The target is the BRCT domain of DNA ligase from Gloeothece citriformis: ISSTPLAGKTVVITGTLPSLKRNEAQELIEKAGGKVTNSVSSKTDYLLVGEDAGSKLTKAQQLGISQLSEEQLLKMINPQE

The starting binder is an antibody Fv: VH: QVQLVQSGAEVKKPGASVKVSCKASGYTSTNSVVHWVRQAPGQGLEWMGYIITMVRFTKYNEKFKGKATMTSDTSASTAYMELSSLRSDDTAVYYCARARYGDYEGWAYWGQGTTVTVSS VL: DIVMTQSPSTLSASVGDRVTITCKASQSVGDELAWYQQKPGKAPKLLISDATTLQSGVPSRFSGSGSGTEFTLTISSLQPDDFATYFCQQDLSSPYTFGQGTKLEIK

The site spans a target loop, Thr16 to Lys21, and neighbouring helices bearing acidic Glu24 and Glu27 and hydrophobic Leu28, Leu74 and Ile77. Numbering is sequential along each chain, and binder residues are marked heavy-chain or light-chain. All structures and binding effects are computed rather than measured, and may be mistaken.

## Design 1: heavy-chain 105

With serine in place of heavy-chain Glu105, does binding go down?

Prediction: No, it goes up, and this becomes the running best. The CDR-H3 glutamate has no steady target contact, while serine grazes target Lys21. Elsewhere, heavy-chain Ile52 gains target Leu28 and heavy-chain Tyr104 leaves target Thr16, so the benefit may be indirect.

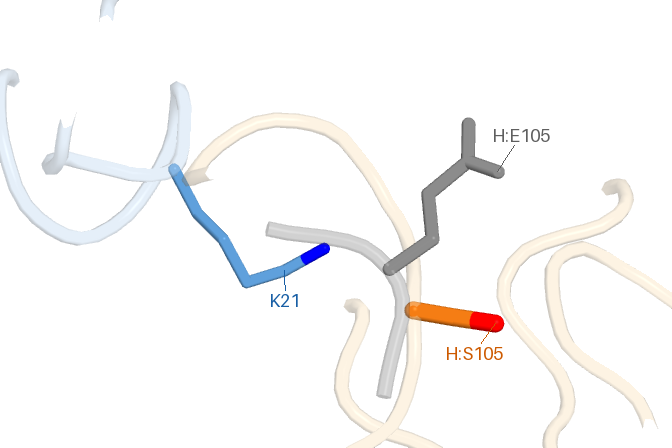
Serine (orange) in place of heavy-chain Glu105 (gray), with target Lys21 (blue). The close-ups each come from a single predicted structure, whose polar contacts are dashed; the description keeps to bonds found in a majority of the models.

## Design 2: heavy-chain 33 and 102

With histidine in place of heavy-chain Val33 and tryptophan in place of heavy-chain Gly102, does the antibody bind more or less avidly?

Prediction: Far less avidly. The valine rests against target Leu20, and the glycine hydrogen-bonds to target Pro18, backbone to backbone. The variant cannot be placed reliably. Crowding is plausible, but neither replacement can be singled out.

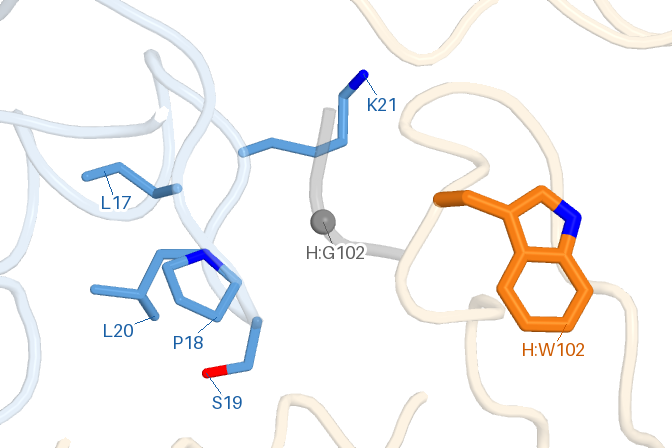
Tryptophan in place of heavy-chain Gly102, laid onto the earlier pose, with target Leu17 to Lys21.

## Design 3: heavy-chain 102

Does alanine in place of heavy-chain Gly102 reduce affinity?

Prediction: Yes, affinity seems to decrease. Alanine touches target Ser19 and Leu20 but gives up the backbone bond to Pro18. Even a methyl group may hold CDR-H3 too far from the target loop.

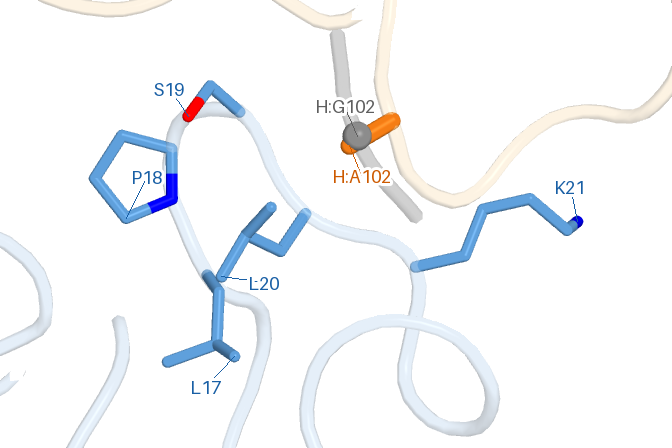
Alanine in place of heavy-chain Gly102, with target Leu17 to Lys21.

## Design 4: heavy-chain 55

Should we expect methionine in place of heavy-chain Val55 to leave binding intact, or change it?

Prediction: Change it, much for the worse. This CDR-H2 position keeps target Leu74, Ile77 and Asn78 but loses Leu28, and heavy-chain Gly102 loses its bond to target Pro18. The longer side chain may shift how the antibody sits.

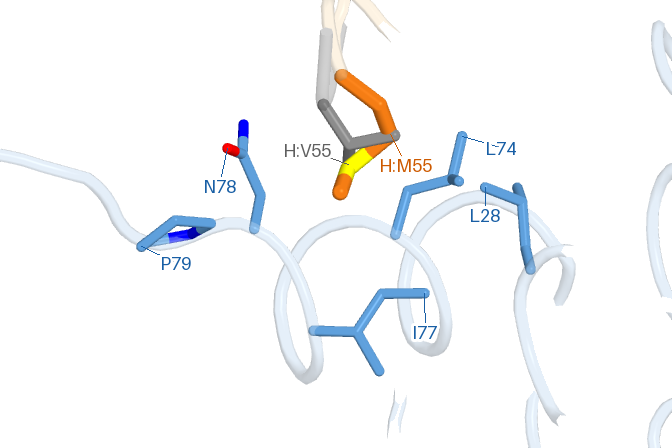
Methionine in place of heavy-chain Val55, with target Leu28, Leu74, Ile77 and Asn78.

## Design 5: heavy-chain 33 and 57

With asparagine in place of heavy-chain Val33 and tryptophan in place of heavy-chain Phe57, is binding tightened or loosened?

Prediction: Greatly loosened. Asparagine trades packing against target Leu20 for hydrogen bonds to Glu24 and the Ser19 backbone, while tryptophan keeps phenylalanine's partners. Heavy-chain Ile52 and Val55 lose target Leu28, and light-chain Tyr96 loses its bond to target Asn23. The new polar contacts apparently cannot compensate, though either replacement could be responsible.

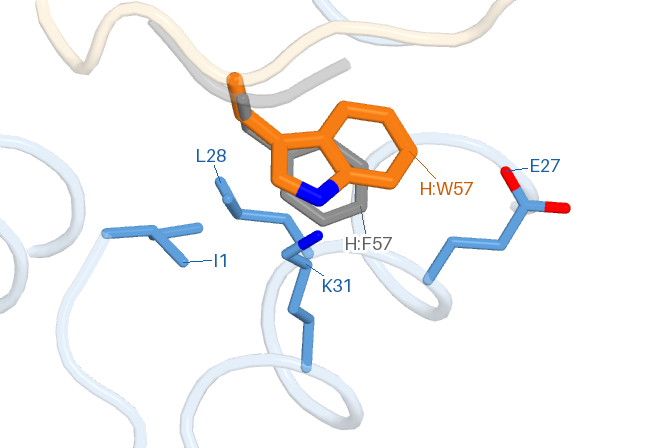
Tryptophan in place of heavy-chain Phe57, with target Ile1, Glu27, Leu28 and Lys31.

## Design 6: heavy-chain 103 and light-chain 29

Do serine in place of heavy-chain Asp103 and isoleucine in place of light-chain Val29 give the target a stronger partner than the running best?

Prediction: Yes, a stronger partner, and both are carried forward. Serine keeps contact with target Thr16 and adds a backbone hydrogen bond to Lys21. Neither light-chain residue steadily touches the target, so serine is the likelier contributor, although it is not tested alone.

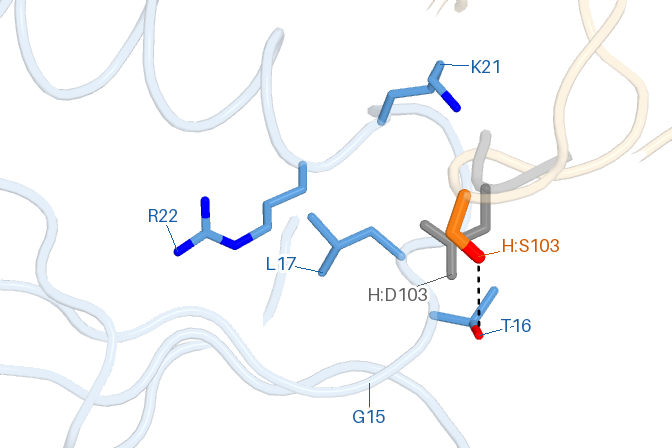
Serine in place of heavy-chain Asp103, with target Thr16, Lys21 and Arg22.

## Design 7: heavy-chain 99

With serine in place of heavy-chain Ala99, does binding go down?

Prediction: Yes, it goes down. Neither residue at this CDR-H3 position engages the target consistently, so the contacts do not explain the loss.

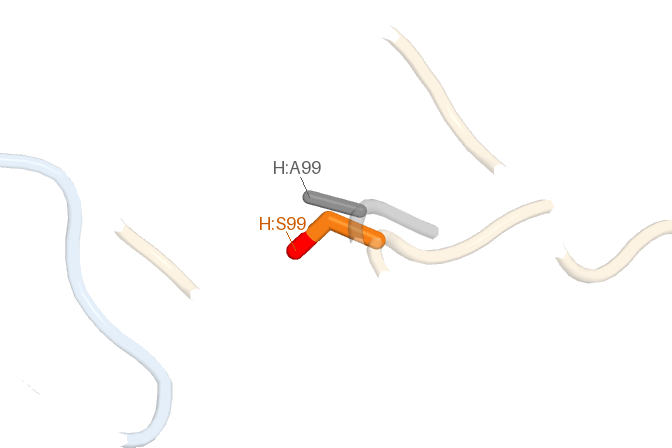
Serine in place of heavy-chain Ala99, with no target residue near enough to draw.

## Design 8: light-chain 91

With leucine in place of light-chain Asp91, does the antibody bind more or less avidly?

Prediction: Less avidly, it seems. The CDR-L3 salt bridge to target Lys21 gives way to a backbone hydrogen bond. Bonds from heavy-chain Ser103 to target Lys21 and from light-chain Tyr96 to target Glu24 also disappear. New contacts by heavy-chain Tyr101 and Tyr104 apparently fail to make up for the charge pairing.

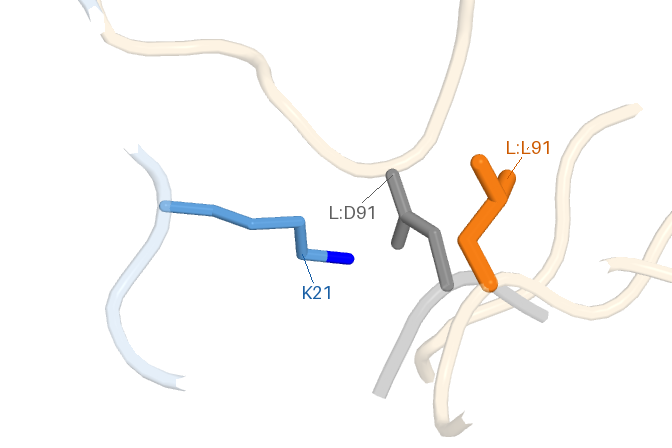
Leucine in place of light-chain Asp91, with target Lys21.

## Design 9: heavy-chain 57 and 105

Do glutamate in place of heavy-chain Phe57 and glutamine in place of heavy-chain Ser105 reduce affinity?

Prediction: Yes, affinity seems to decrease. Phenylalanine lies against target Ile1, Glu27, Leu28 and Lys31. Glutamate keeps Leu28 and forms a salt bridge with Lys31, but loses the rest. Glutamine makes no lasting contact, and heavy-chain Ser103 loses its bond to target Lys21. Both replacements may contribute.

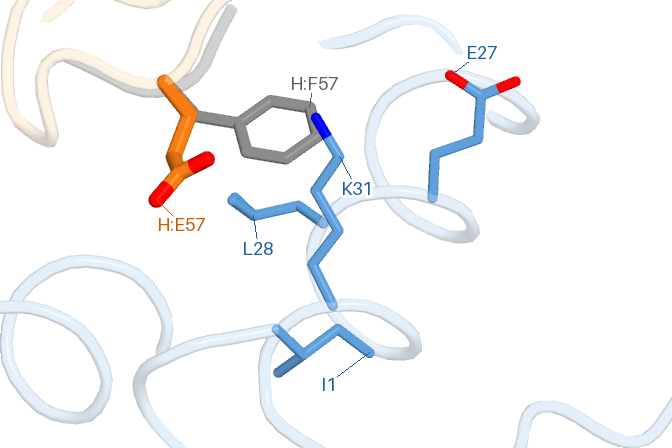
Glutamate in place of heavy-chain Phe57, with target Ile1, Glu27, Leu28 and Lys31.

## Design 10: heavy-chain 31 and 57

Should we expect threonine in place of heavy-chain Asn31 and glutamate in place of heavy-chain Phe57 to leave binding intact, or change it?

Prediction: Change it, for the worse. In CDR-H1, threonine keeps target Leu74 but drops the backbone hydrogen bond to Ser19. Glutamate again pairs with target Lys31. It is never tested alone, but both glutamate designs suggest that this salt bridge is a poor substitute for the ring's packing.

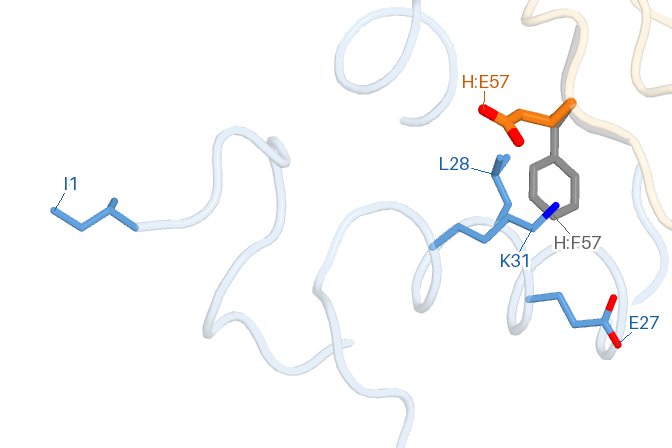
Glutamate in place of heavy-chain Phe57, with target Ile1, Glu27, Leu28 and Lys31.

## Design 11: heavy-chain 57

With leucine in place of heavy-chain Phe57, is binding tightened or loosened?

Prediction: Loosened, by the look of it. Leucine reaches target Leu28 and Lys31 but not Ile1 or Glu27. Heavy-chain Tyr50 loses its bond to target Glu27, and heavy-chain Ile52 and Val55 lose target Leu28. Hydrophobicity alone seems insufficient, and phenylalanine's particular shape may help seat CDR-H2.

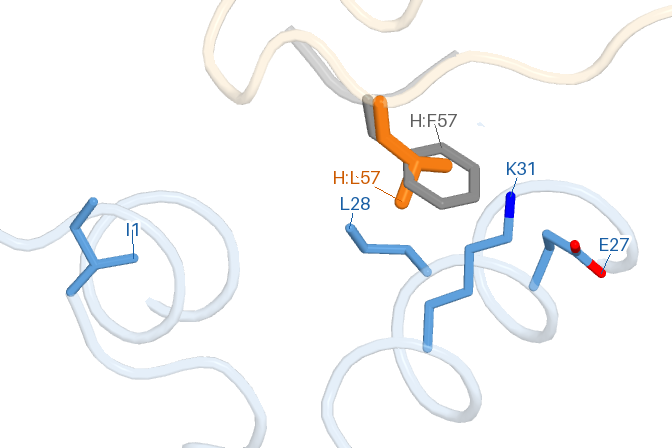
Leucine in place of heavy-chain Phe57, with target Ile1, Glu27, Leu28 and Lys31.

## Design 12: heavy-chain 55

Does glycine in place of heavy-chain Val55 give the target a stronger partner than the running best?

Prediction: No, a far weaker one. Glycine removes the side chain that meets target Leu28, Leu74 and Asn78, and no dependable bound structure emerges. Taken with the methionine result, this suggests a patch suited to a compact, branched hydrophobic group.

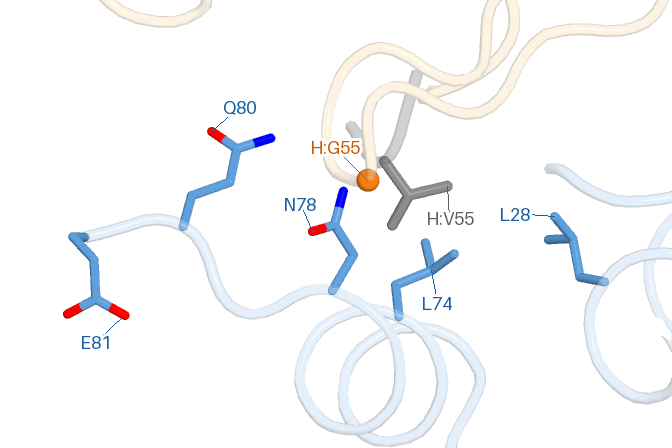
Glycine in place of heavy-chain Val55, with target Leu28, Leu74 and Asn78.

## Design 13: heavy-chain 104

With proline in place of heavy-chain Tyr104, does binding go down?

Prediction: No, it goes up sharply, giving a new running best. Tyrosine only brushes target Lys21, whereas proline nestles against Thr16, Leu20 and Lys21. Heavy-chain Ser105 gains a hydrogen bond to that lysine as heavy-chain Ser103 loses its own. Proline restricts the backbone and may hold CDR-H3 in a shape that fits the target loop.

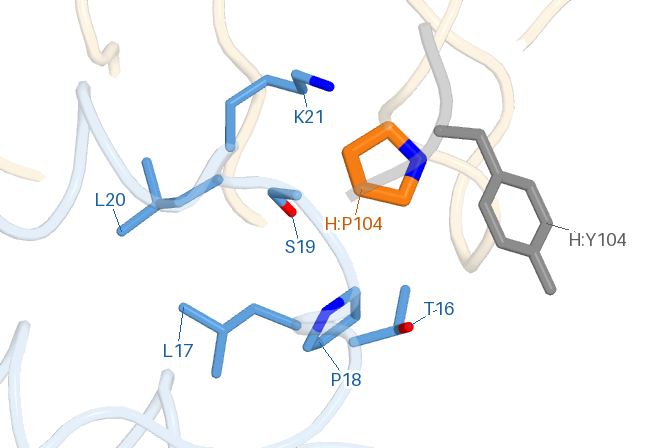
Proline in place of heavy-chain Tyr104, the old binder laid onto the new pose, with target Thr16 to Lys21.

## Design 14: heavy-chain 33

With tyrosine in place of heavy-chain Val33, does the antibody bind more or less avidly?

Prediction: Far less avidly. In the running best this CDR-H1 valine lies against target Glu24, while the variant's placement is uncertain. The histidine and asparagine designs also fare badly, although each carries another replacement. The space probably suits something small and nonpolar.

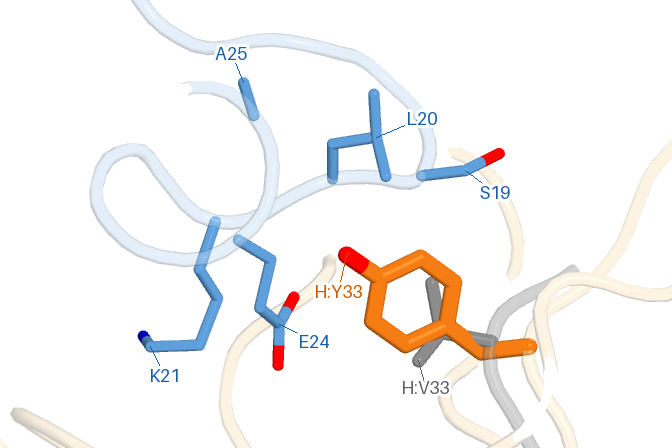
Tyrosine in place of heavy-chain Val33, with target Ser19, Leu20, Lys21 and Glu24.

## Design 15: heavy-chain 52

Does phenylalanine in place of heavy-chain Ile52 reduce affinity?

Prediction: Yes, affinity seems to decrease. The ring keeps target Leu20 and Leu28 and adds Leu74, but heavy-chain Val55 loses target Leu28. The extra bulk may gain its contact by displacing a CDR-H2 neighbour.

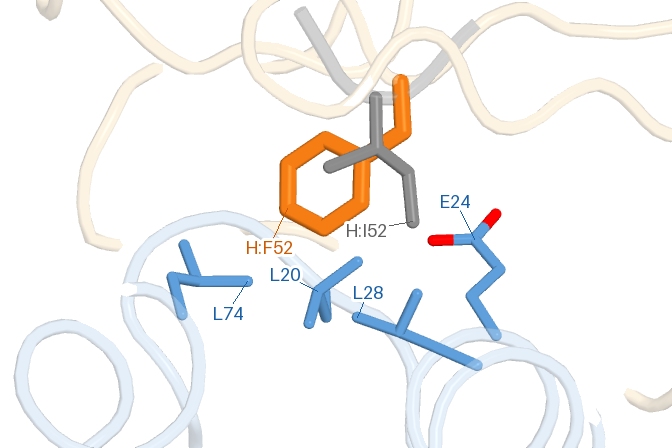
Phenylalanine in place of heavy-chain Ile52, with target Leu20, Glu24, Leu28 and Leu74.

## Design 16: light-chain 96

Should we expect phenylalanine in place of light-chain Tyr96 to leave binding intact, or change it?

Prediction: Change it, much for the worse. The CDR-L3 ring still touches target Asn23, but without the hydroxyl its hydrogen bonds to Asn23 and Glu24 vanish. Heavy-chain His35 now bonds to target Glu24, and the backbones of light-chain Asp91 and Leu92 to target Asn23, apparently without replacing what the hydroxyl provides.

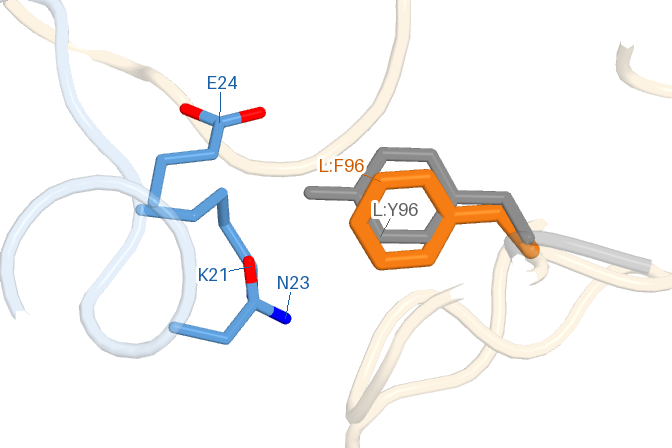
Phenylalanine in place of light-chain Tyr96, with target Lys21, Asn23 and Glu24.

## Design 17: light-chain 91 and 92

With leucine in place of light-chain Asp91 and tyrosine in place of light-chain Leu92, is binding tightened or loosened?

Prediction: Loosened, by the look of it. The new leucine touches target Lys21 and makes a backbone hydrogen bond to it, but cannot form a salt bridge. Light-chain position 92 only skims target Asn23 either way. The lost charge is the likely cause, since that replacement also does worse alone.

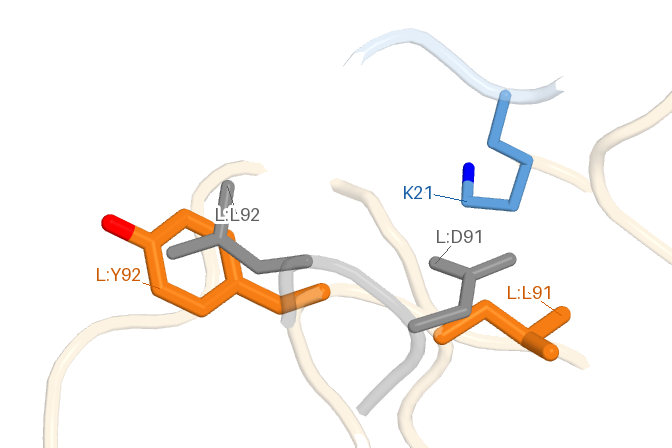
Leucine in place of light-chain Asp91 and tyrosine in place of light-chain Leu92, with target Lys21.

## The overall best

Design 13 is the overall best and is predicted to bind far better than the start. It carries heavy-chain Ser103, Pro104 and Ser105 and light-chain Ile29.

Its sequence is: VH: QVQLVQSGAEVKKPGASVKVSCKASGYTSTNSVVHWVRQAPGQGLEWMGYIITMVRFTKYNEKFKGKATMTSDTSASTAYMELSSLRSDDTAVYYCARARYGSPSGWAYWGQGTTVTVSS VL: DIVMTQSPSTLSASVGDRVTITCKASQSIGDELAWYQQKPGKAPKLLISDATTLQSGVPSRFSGSGSGTEFTLTISSLQPDDFATYFCQQDLSSPYTFGQGTKLEIK

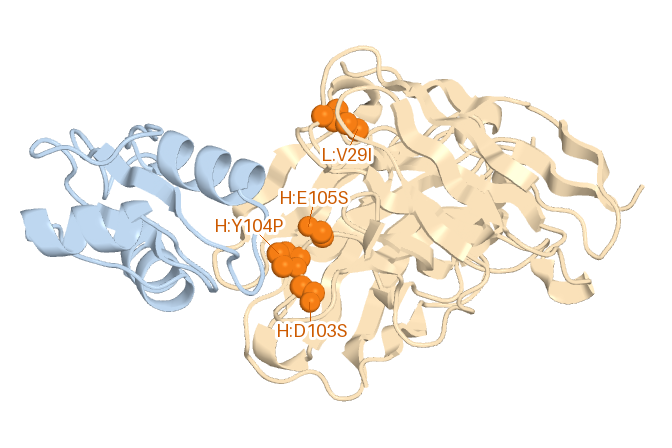
The whole final complex, target pale blue and binder pale orange, with side chains that differ from the start as orange spheres.

Along the target loop, the predictions favor a compact CDR-H3: heavy-chain Gly102 for the backbone bond to target Pro18, and heavy-chain Pro104, flanked by serines, against target Thr16, Leu20 and Lys21. Around target Leu28, they favor the closely fitted hydrophobic side chains of heavy-chain Ile52, Val55 and Phe57, with small heavy-chain Val33 beside target Glu24.

For the polar surface, they favor the negative charge of light-chain Asp91 at target Lys21 and the hydroxyl of light-chain Tyr96 at target Asn23 and Glu24. Light-chain Glu32 also pairs with target Lys21, and heavy-chain Tyr50 and Lys59 engage target Glu27, though these positions are never varied.

The predictions argue against adding bulk at heavy-chain 33, 52 or 102, resizing heavy-chain 55, giving up the phenylalanine at heavy-chain 57, putting serine at heavy-chain 99, or stripping the polar groups from light-chain 91 and 96.